Scientist: The target is an HPr-family phosphocarrier from Desulfobulbus: MKTCACDLVVGNRRGVHSRVATRLAGIAAEFGVVLSISRADETVDCSSILDVLALALVEGTNLTLRADGDRAEGALQAALVLLTSQDDS

The starting binder is a nanobody, numbered sequentially along its chain: QVQLQESGGGLVQPGGSLRLSCAASGRTFSDYAMGWFRQAPGKGREFVASISANGGFTDYTDSVKGRFTISRDNAKNTMYLQMNNLKPEDTATYYCARGRTWYVSSDESSYDHWGQGTQVTVSS

The two are predicted to dock like this:
């Protein structure tokens, strides 16, 4: 199984709100990977929009992003762009 | 042109320790993730450990967690692998590799420059 992972800082001024969480779940589904976010030793599977929202990830939050699957690198790159982008309007 | 040279391999008894080094040429070392892979005779090359470009994130294969520590010194263009509590199953040729990007990966195809390898032998 292939794994790609990194740290990042949330760039969206409104944080990881429902639209961003929905896009994260979409990336996991599109690439067929398990996409995970970790913060302060709490880890959630990005296929669960509600679990992602429960992390309350605000602008400036440090987190770990991990993708596991055959297309892990592509999924990680897509999620990195999404999470570090400024505004989504 | 990037060149990678491993050193620090050798023969050691079970339970012993070795420290591998990987010296890289060029000015761009700090832009890229680095990894250690190993290959036992007759087997494919397998992931051991990886470290992000700035050294802030590391990943390990399960069989070495708690025993091996990857690190890097970007000022010296050098990556290290501290191997403690070595076991016979750790016997392999160890290769350092430079990633295409800054983040860690366990996938061999994410690495585009490879060293010649250094032999680690743990007597059974």
């Amino acid at each position: 199984m292939k794994t790609c992972a990194c740290d990042l800082v949330v760039g969206n001024r409104r944080g990881v709100h429902s639209r961003v969480a929905t896009r994260l779940a979409g990336i996991a589904a599109e690439f067929g990977v398990v996409l995970s976010i970790s913060r302060a030793d709490e880890t959630v599977d990005c296929s669960s929009i509600l679990d992602v929202l429960a992390l309350a990830l605000v602008e400036g939050t440090n987190l770990t992003l991990r993708a596991d699957g055959d297309r892990a690198e592509g999924a990680l790159q897509a999620a990195l762009v999404l999470l570090t982008s400024q505004d989504d309007s | 042109q990037v060149q990678l040279q491993e050193s620090g391999g050798g023969l050691v008894q079970p339970g012993g320790s070795l420290r591998l080094s990987c010296a890289a040429s060029g000015r761009t070392f700090s832009d890229y993730a680095m990894g250690w892979f190993r290959q036992a005779p007759g087997k494919g090359r397998e992931f051991v450990a990886s470290i992000s470009a700035n050294g802030g994130f590391t990943d390990y294969t399960d069989s070495v967690k708690g025993r091996f520590t990857i690190s890097r010194d970007n000022a010296k263009n050098t990556m290290y692998l501290q191997m403690n509590n070595l076991k016979p199953e750790d016997t392999a040729t160890y290769y350092c590799a430079r990633g295409r990007t800054w983040y860690v990966s366990s996938d061999e195809s994410s690495y585009d420059h490879w060293g010649q390898g250094t032999q680690v032998t743990v007597s059974s």

What is the site like?

Colleague: On the target, it spans M1 and K2 in a loop, strand residues T3 to D7, T64 and R66, and helix residues E73, L76, Q77 and L80. Every structure and binding outcome here is a prediction, not a measurement. We compare each mutant with the reference, the best design so far. Initially that is the starting nanobody, which has no reliable pose and so no contacts we can assign.

Scientist: Take S106R, in the binder's CDR3. True or false: it is predicted to cost some binding.

Colleague: True. A small hydroxyl side chain becomes long and positive, but the mutant has no reliable pose either, so contacts cannot explain the loss.

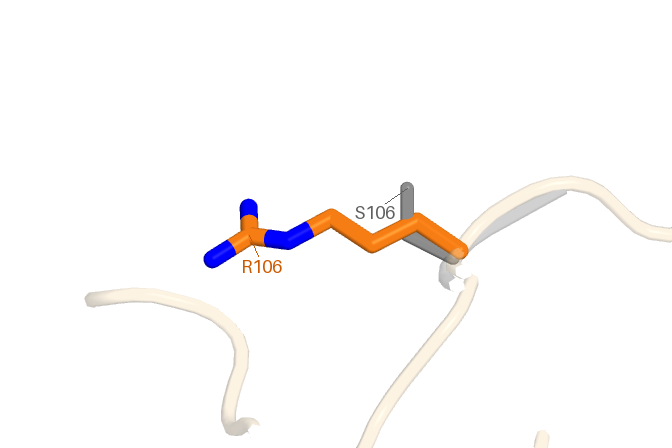
S106R, with the old binder laid onto the new pose and no target residue near enough to draw; close-ups show old side chains gray, new ones orange and target residues blue. The close-ups each come from a single predicted structure, whose polar contacts are dashed; only those that persist from model to model count as bonds in the text.

Scientist: Is V104W, also in CDR3, predicted to bind worse than the reference?

Colleague: Yes, worse. The large indole brings no convincing placement, and the cause is unclear.

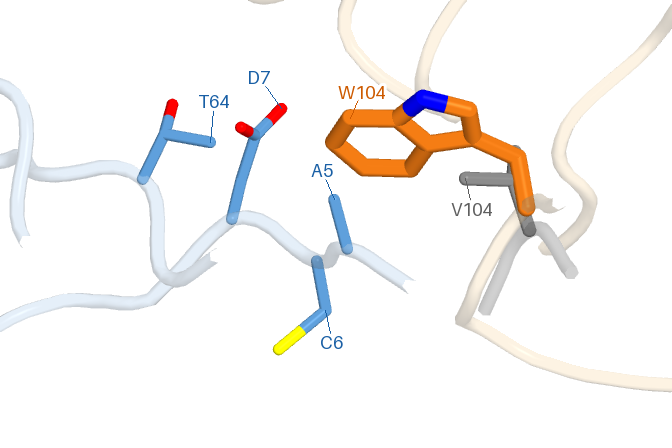
V104W with target residues A5, C6, D7 and T64.

Scientist: What is the predicted effect on binding of Y103A with S106D?

Colleague: Decline. One substitution removes an aromatic ring and the other adds negative charge. The pose stays uncertain, and I cannot separate their effects.

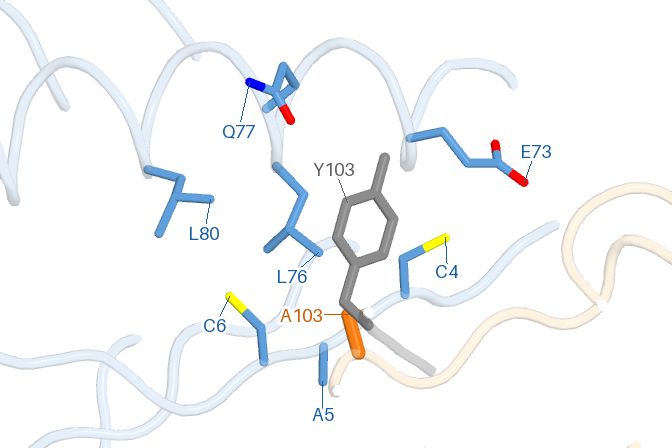
Y103A with target residues including C6, E73, L76 and Q77.

Scientist: True or false: Y103N with D107S would favor binding in the model.

Colleague: False; the pair disfavors it. CDR3 gives up a ring and a charge, and still finds no definite position.

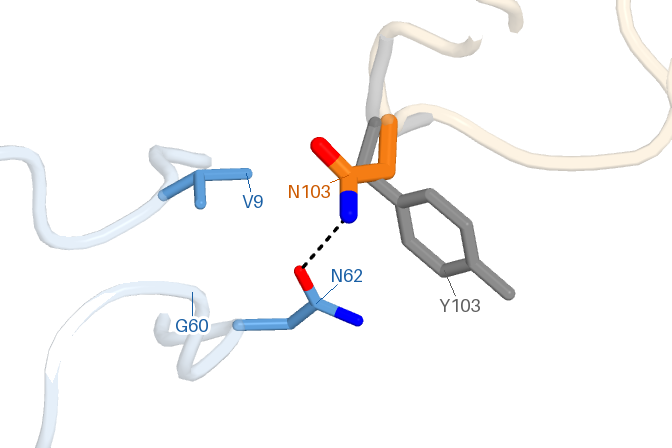
Y103N, with the old binder laid onto the new pose, and target residues V9, G60 and N62.

Scientist: What happens to predicted affinity with F57K in CDR2 and Y103G in CDR3?

Colleague: It falls. Two aromatic side chains go, which may remove useful packing surface, but there is no trustworthy complex to check that against.

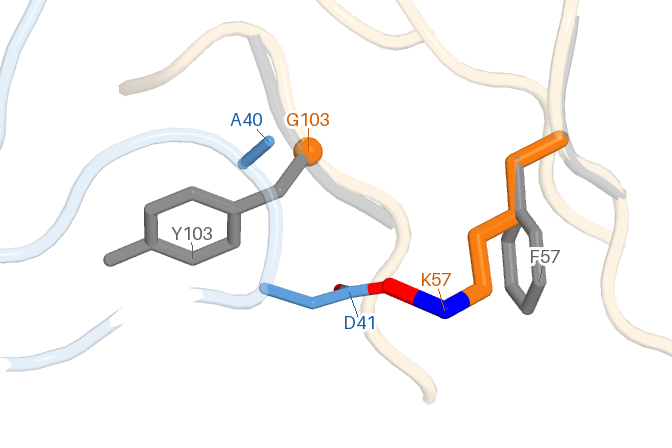
Y103G and F57K, with the old binder laid onto the new pose, and target residues A40 and D41.

Scientist: Y103F alone keeps the ring. True or false: it is expected to lose binding.

Colleague: True. Only the hydroxyl is removed, which suggests it matters, although neither design is placed well enough to show a partner.

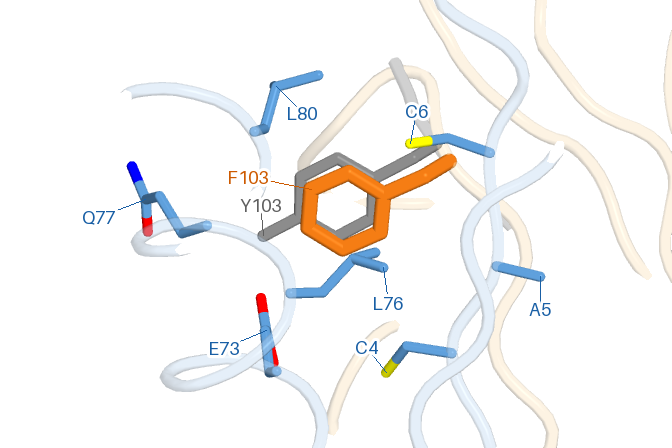
Y103F with target residues including C6, E73, L76 and Q77.

Scientist: Is Y103F combined with S110R, another CDR3 substitution, predicted to be worse than the reference?

Colleague: Yes. The added arginine does not rescue Y103F, and the pose remains unresolved. The starting sequence is still the reference.

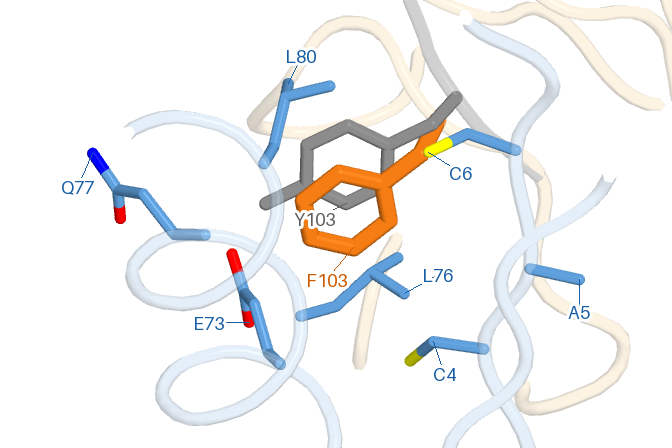
Y103F with target residues including C4, E73, Q77 and L80.

Scientist: Give me a verdict on the predicted binding consequence of F57L.

Colleague: Improvement, and a large one. The nanobody now has a credible pose, with L57 against the target's A5, C6 and T64. A branched aliphatic side chain probably fits these small strand residues better than a rigid ring. This mutant becomes the reference.

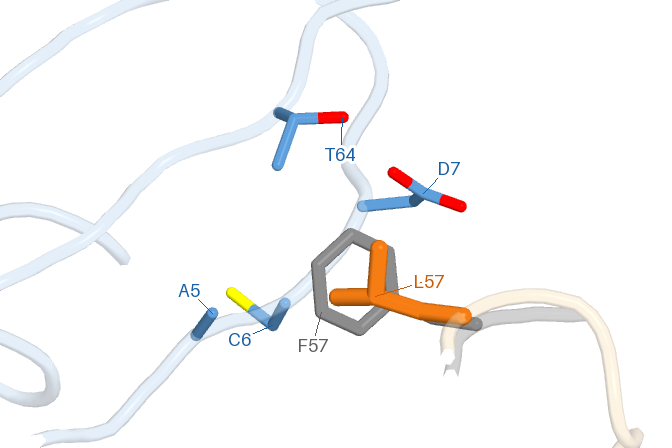
F57L with target residues A5, C6, D7 and T64.

Scientist: Now L57K replaces that leucine on A5, C6 and T64. True or false: the prediction favors it.

Colleague: False; modelled binding is far worse, and the reliable pose is gone. Lysine would put a charge against a largely nonpolar patch, which is probably costly even with the target's D7 nearby. L57 stays.

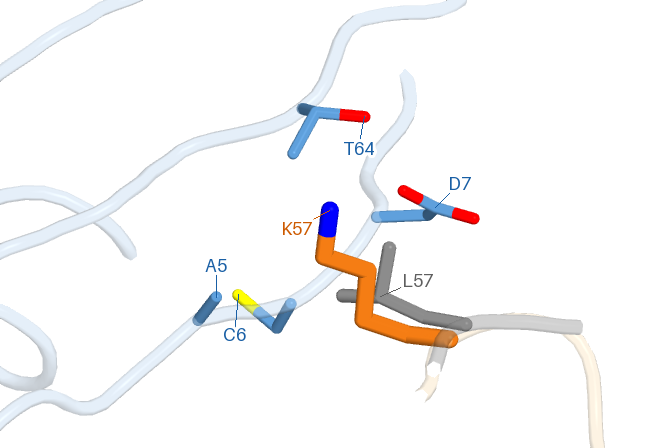
L57K with target residues A5, C6, D7 and T64.

Scientist: In the reference, the binder's S106 hydrogen-bonds to the target's T3, both backbone to backbone and through its hydroxyl, while S110 hydrogen-bonds to the target's E73. What do S106V and S110H together do to predicted affinity?

Colleague: It drops sharply, and the binder no longer has a dependable placement. Valine lacks the hydroxyl, and histidine is much bulkier than serine. Either could disrupt these close polar contacts.

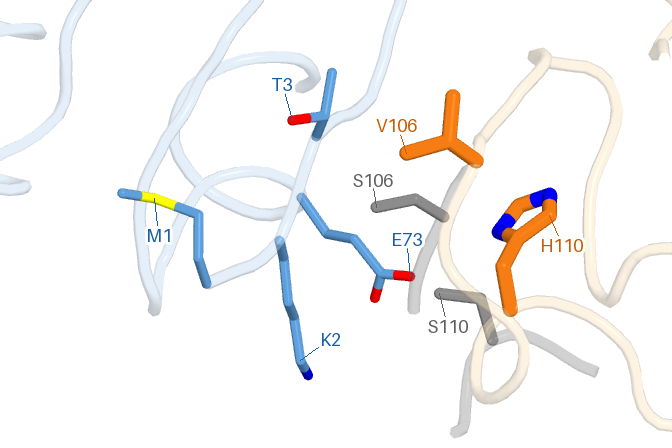
S106V and S110H with target residues M1, K2, T3 and E73.

Scientist: The binder's G56, in CDR2, only grazes the target's D7, and its W102, in CDR3, rests on L80. True or false: G56S with W102F costs predicted binding.

Colleague: False; binding is predicted to improve. S56 hydrogen-bonds to D7, and F102 still packs against L80. The new bond is a plausible reason, but the smaller ring may also fit better, so neither gets sole credit. Both enter the reference.

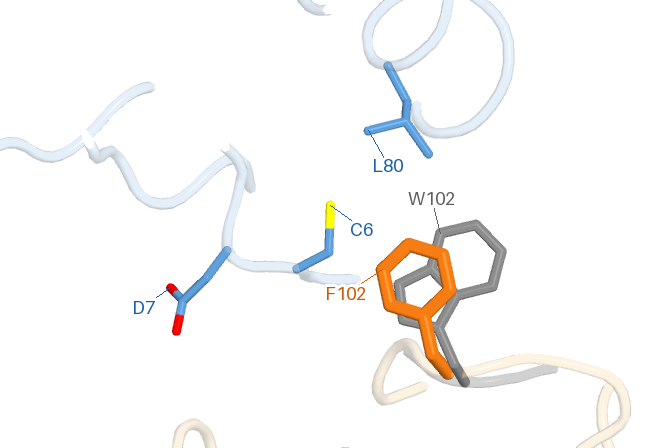
W102F with target residues C6, D7 and L80.

Scientist: The binder's D59, in CDR2, forms a salt bridge with the target's R66. Is D59L predicted to bind worse?

Colleague: No, better. The salt bridge goes, but L59 packs against T3, and the binder's F102 now also reaches C6. An exposed ion pair often contributes little because water competes for both charges, so the extra packing may outweigh it. L59 is carried forward.

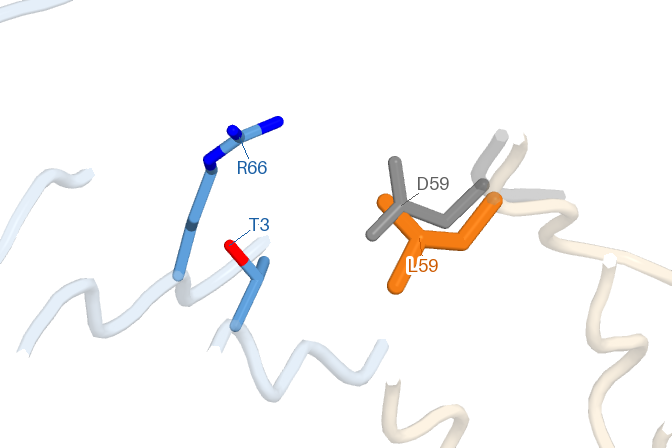
D59L with target residues T3 and R66.

Scientist: The binder's Y103 lies against the target's C6, E73, L76 and Q77, and hydrogen-bonds to E73 and Q77. S106 still bonds to the backbone of T3. What is predicted for binding with Y103N and S106F?

Colleague: Decline, a steep one, with no credible pose left. Asparagine probably cannot fill tyrosine's space between strand and helix, and phenylalanine puts bulk where a small hydroxyl meets the strand. The blame cannot be divided.

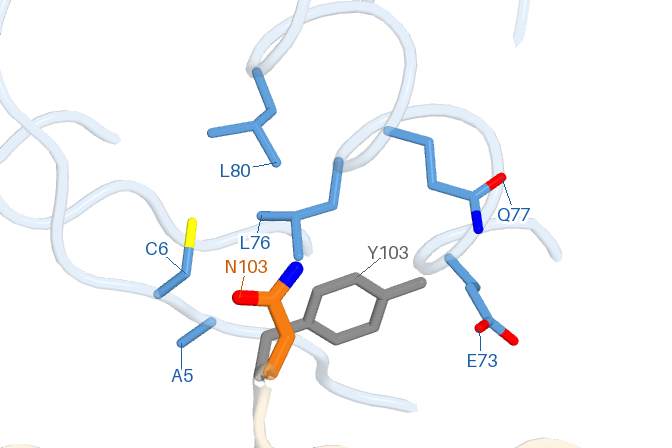
Y103N, with the mutant laid onto the earlier design's pose, and target residues including C6, E73, L76 and Q77.

Scientist: The binder's L57 sits on A5, C6 and T64, and its S110 bonds to E73. True or false: L57W with S110T would favor modelled binding.

Colleague: False; it is strongly disfavored. Yet W57 keeps those contacts and adds packing and a hydrogen bond with D7, while the binder's Y103 gains C4. T110 touches E73 but loses the hydrogen bond. That loss or strain from the indole could be responsible; the contacts alone do not settle it.

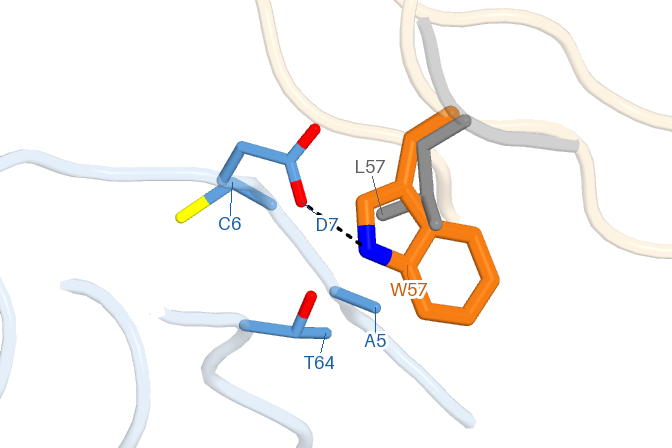
L57W with target residues A5, C6, D7 and T64.

Scientist: What happens to predicted affinity if L57V alone changes that contact with A5, C6 and T64?

Colleague: It holds about steady. V57 keeps A5 and C6 and trades T64 for D7, while Y103 picks up C4. The patch seems to accept either modest aliphatic side chain. The reference keeps leucine.

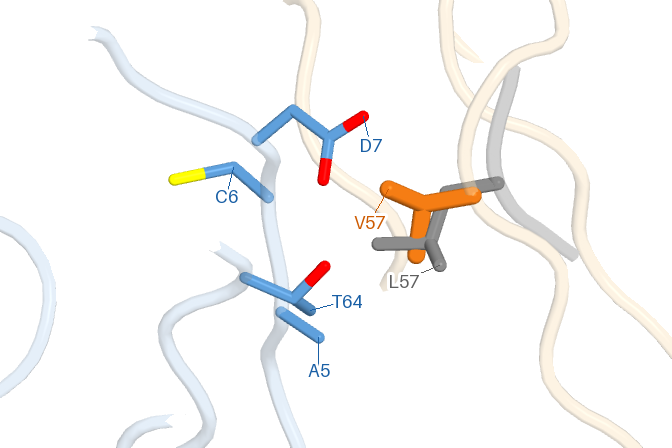
L57V with target residues A5, C6, D7 and T64.

Scientist: In CDR3, T101 just brushes the target's E73, and S106 has its bonds to the T3 backbone. True or false: T101L with S106A is expected to cost binding.

Colleague: True, a great deal. L101 only skims E73 and Q77. A106 keeps the backbone-to-backbone bond but loses the one from the hydroxyl. Elsewhere, Y103 gains C4 and S110 loses its bond to E73. The lost hydrogen bonds are a likely cause, though neither substitution is isolated.

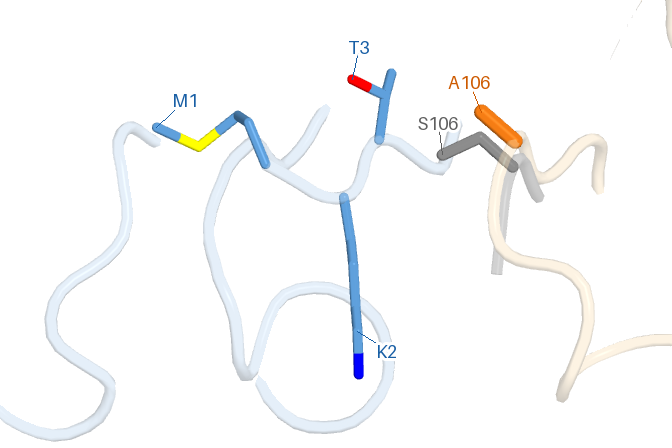
S106A with target residues M1, K2 and T3.

Scientist: Which design comes out best overall?

Colleague: The one carrying G56S, F57L, D59L and W102F. It has a confident modelled interface and is predicted to bind far better than the start.

Its sequence is: QVQLQESGGGLVQPGGSLRLSCAASGRTFSDYAMGWFRQAPGKGREFVASISANGSLTLYTDSVKGRFTISRDNAKNTMYLQMNNLKPEDTATYYCARGRTFYVSSDESSYDHWGQGTQVTVSS

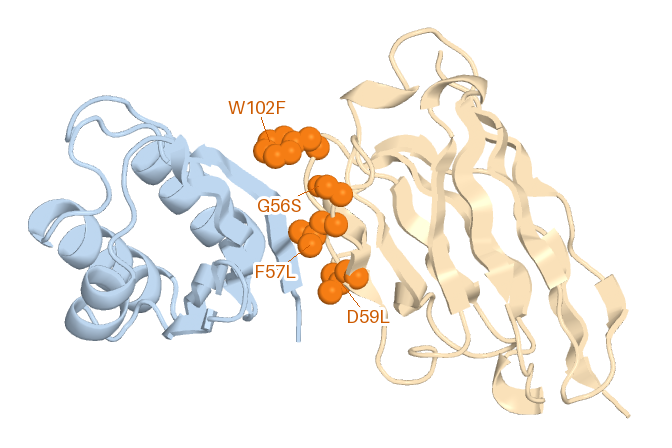
The whole final complex, with the target pale blue, the binder pale orange and side chains that differ from the start as orange spheres.

Scientist: So what does this target want from a binder?

Colleague: In CDR2, the predictions favor leucine or valine at 57 over the target's A5 and C6, and leucine at 59 against T3. Serine at 56, bonding to D7, is favored jointly with phenylalanine at 102, which lies on C6 and L80.

In CDR3, they favor keeping Y103, whose ring packs between strand and helix while it hydrogen-bonds to E73 and Q77. The binder's V104 and S106 pair their backbones with the target's A5 and T3, and small hydroxyl side chains suit 106 and 110, bonding to T3 and E73. The binder's R100 and D107 form salt bridges with E73 and K2 respectively, although D107 also lies near the like charge of E73.

They disfavor lysine or phenylalanine at 57, tryptophan at 104, and replacing Y103, S106 or S110, though much of that evidence comes from paired substitutions or uncertain poses. Above all, they favor moderately sized nonpolar side chains on the strand face, with CDR3's hydrogen bonds left intact.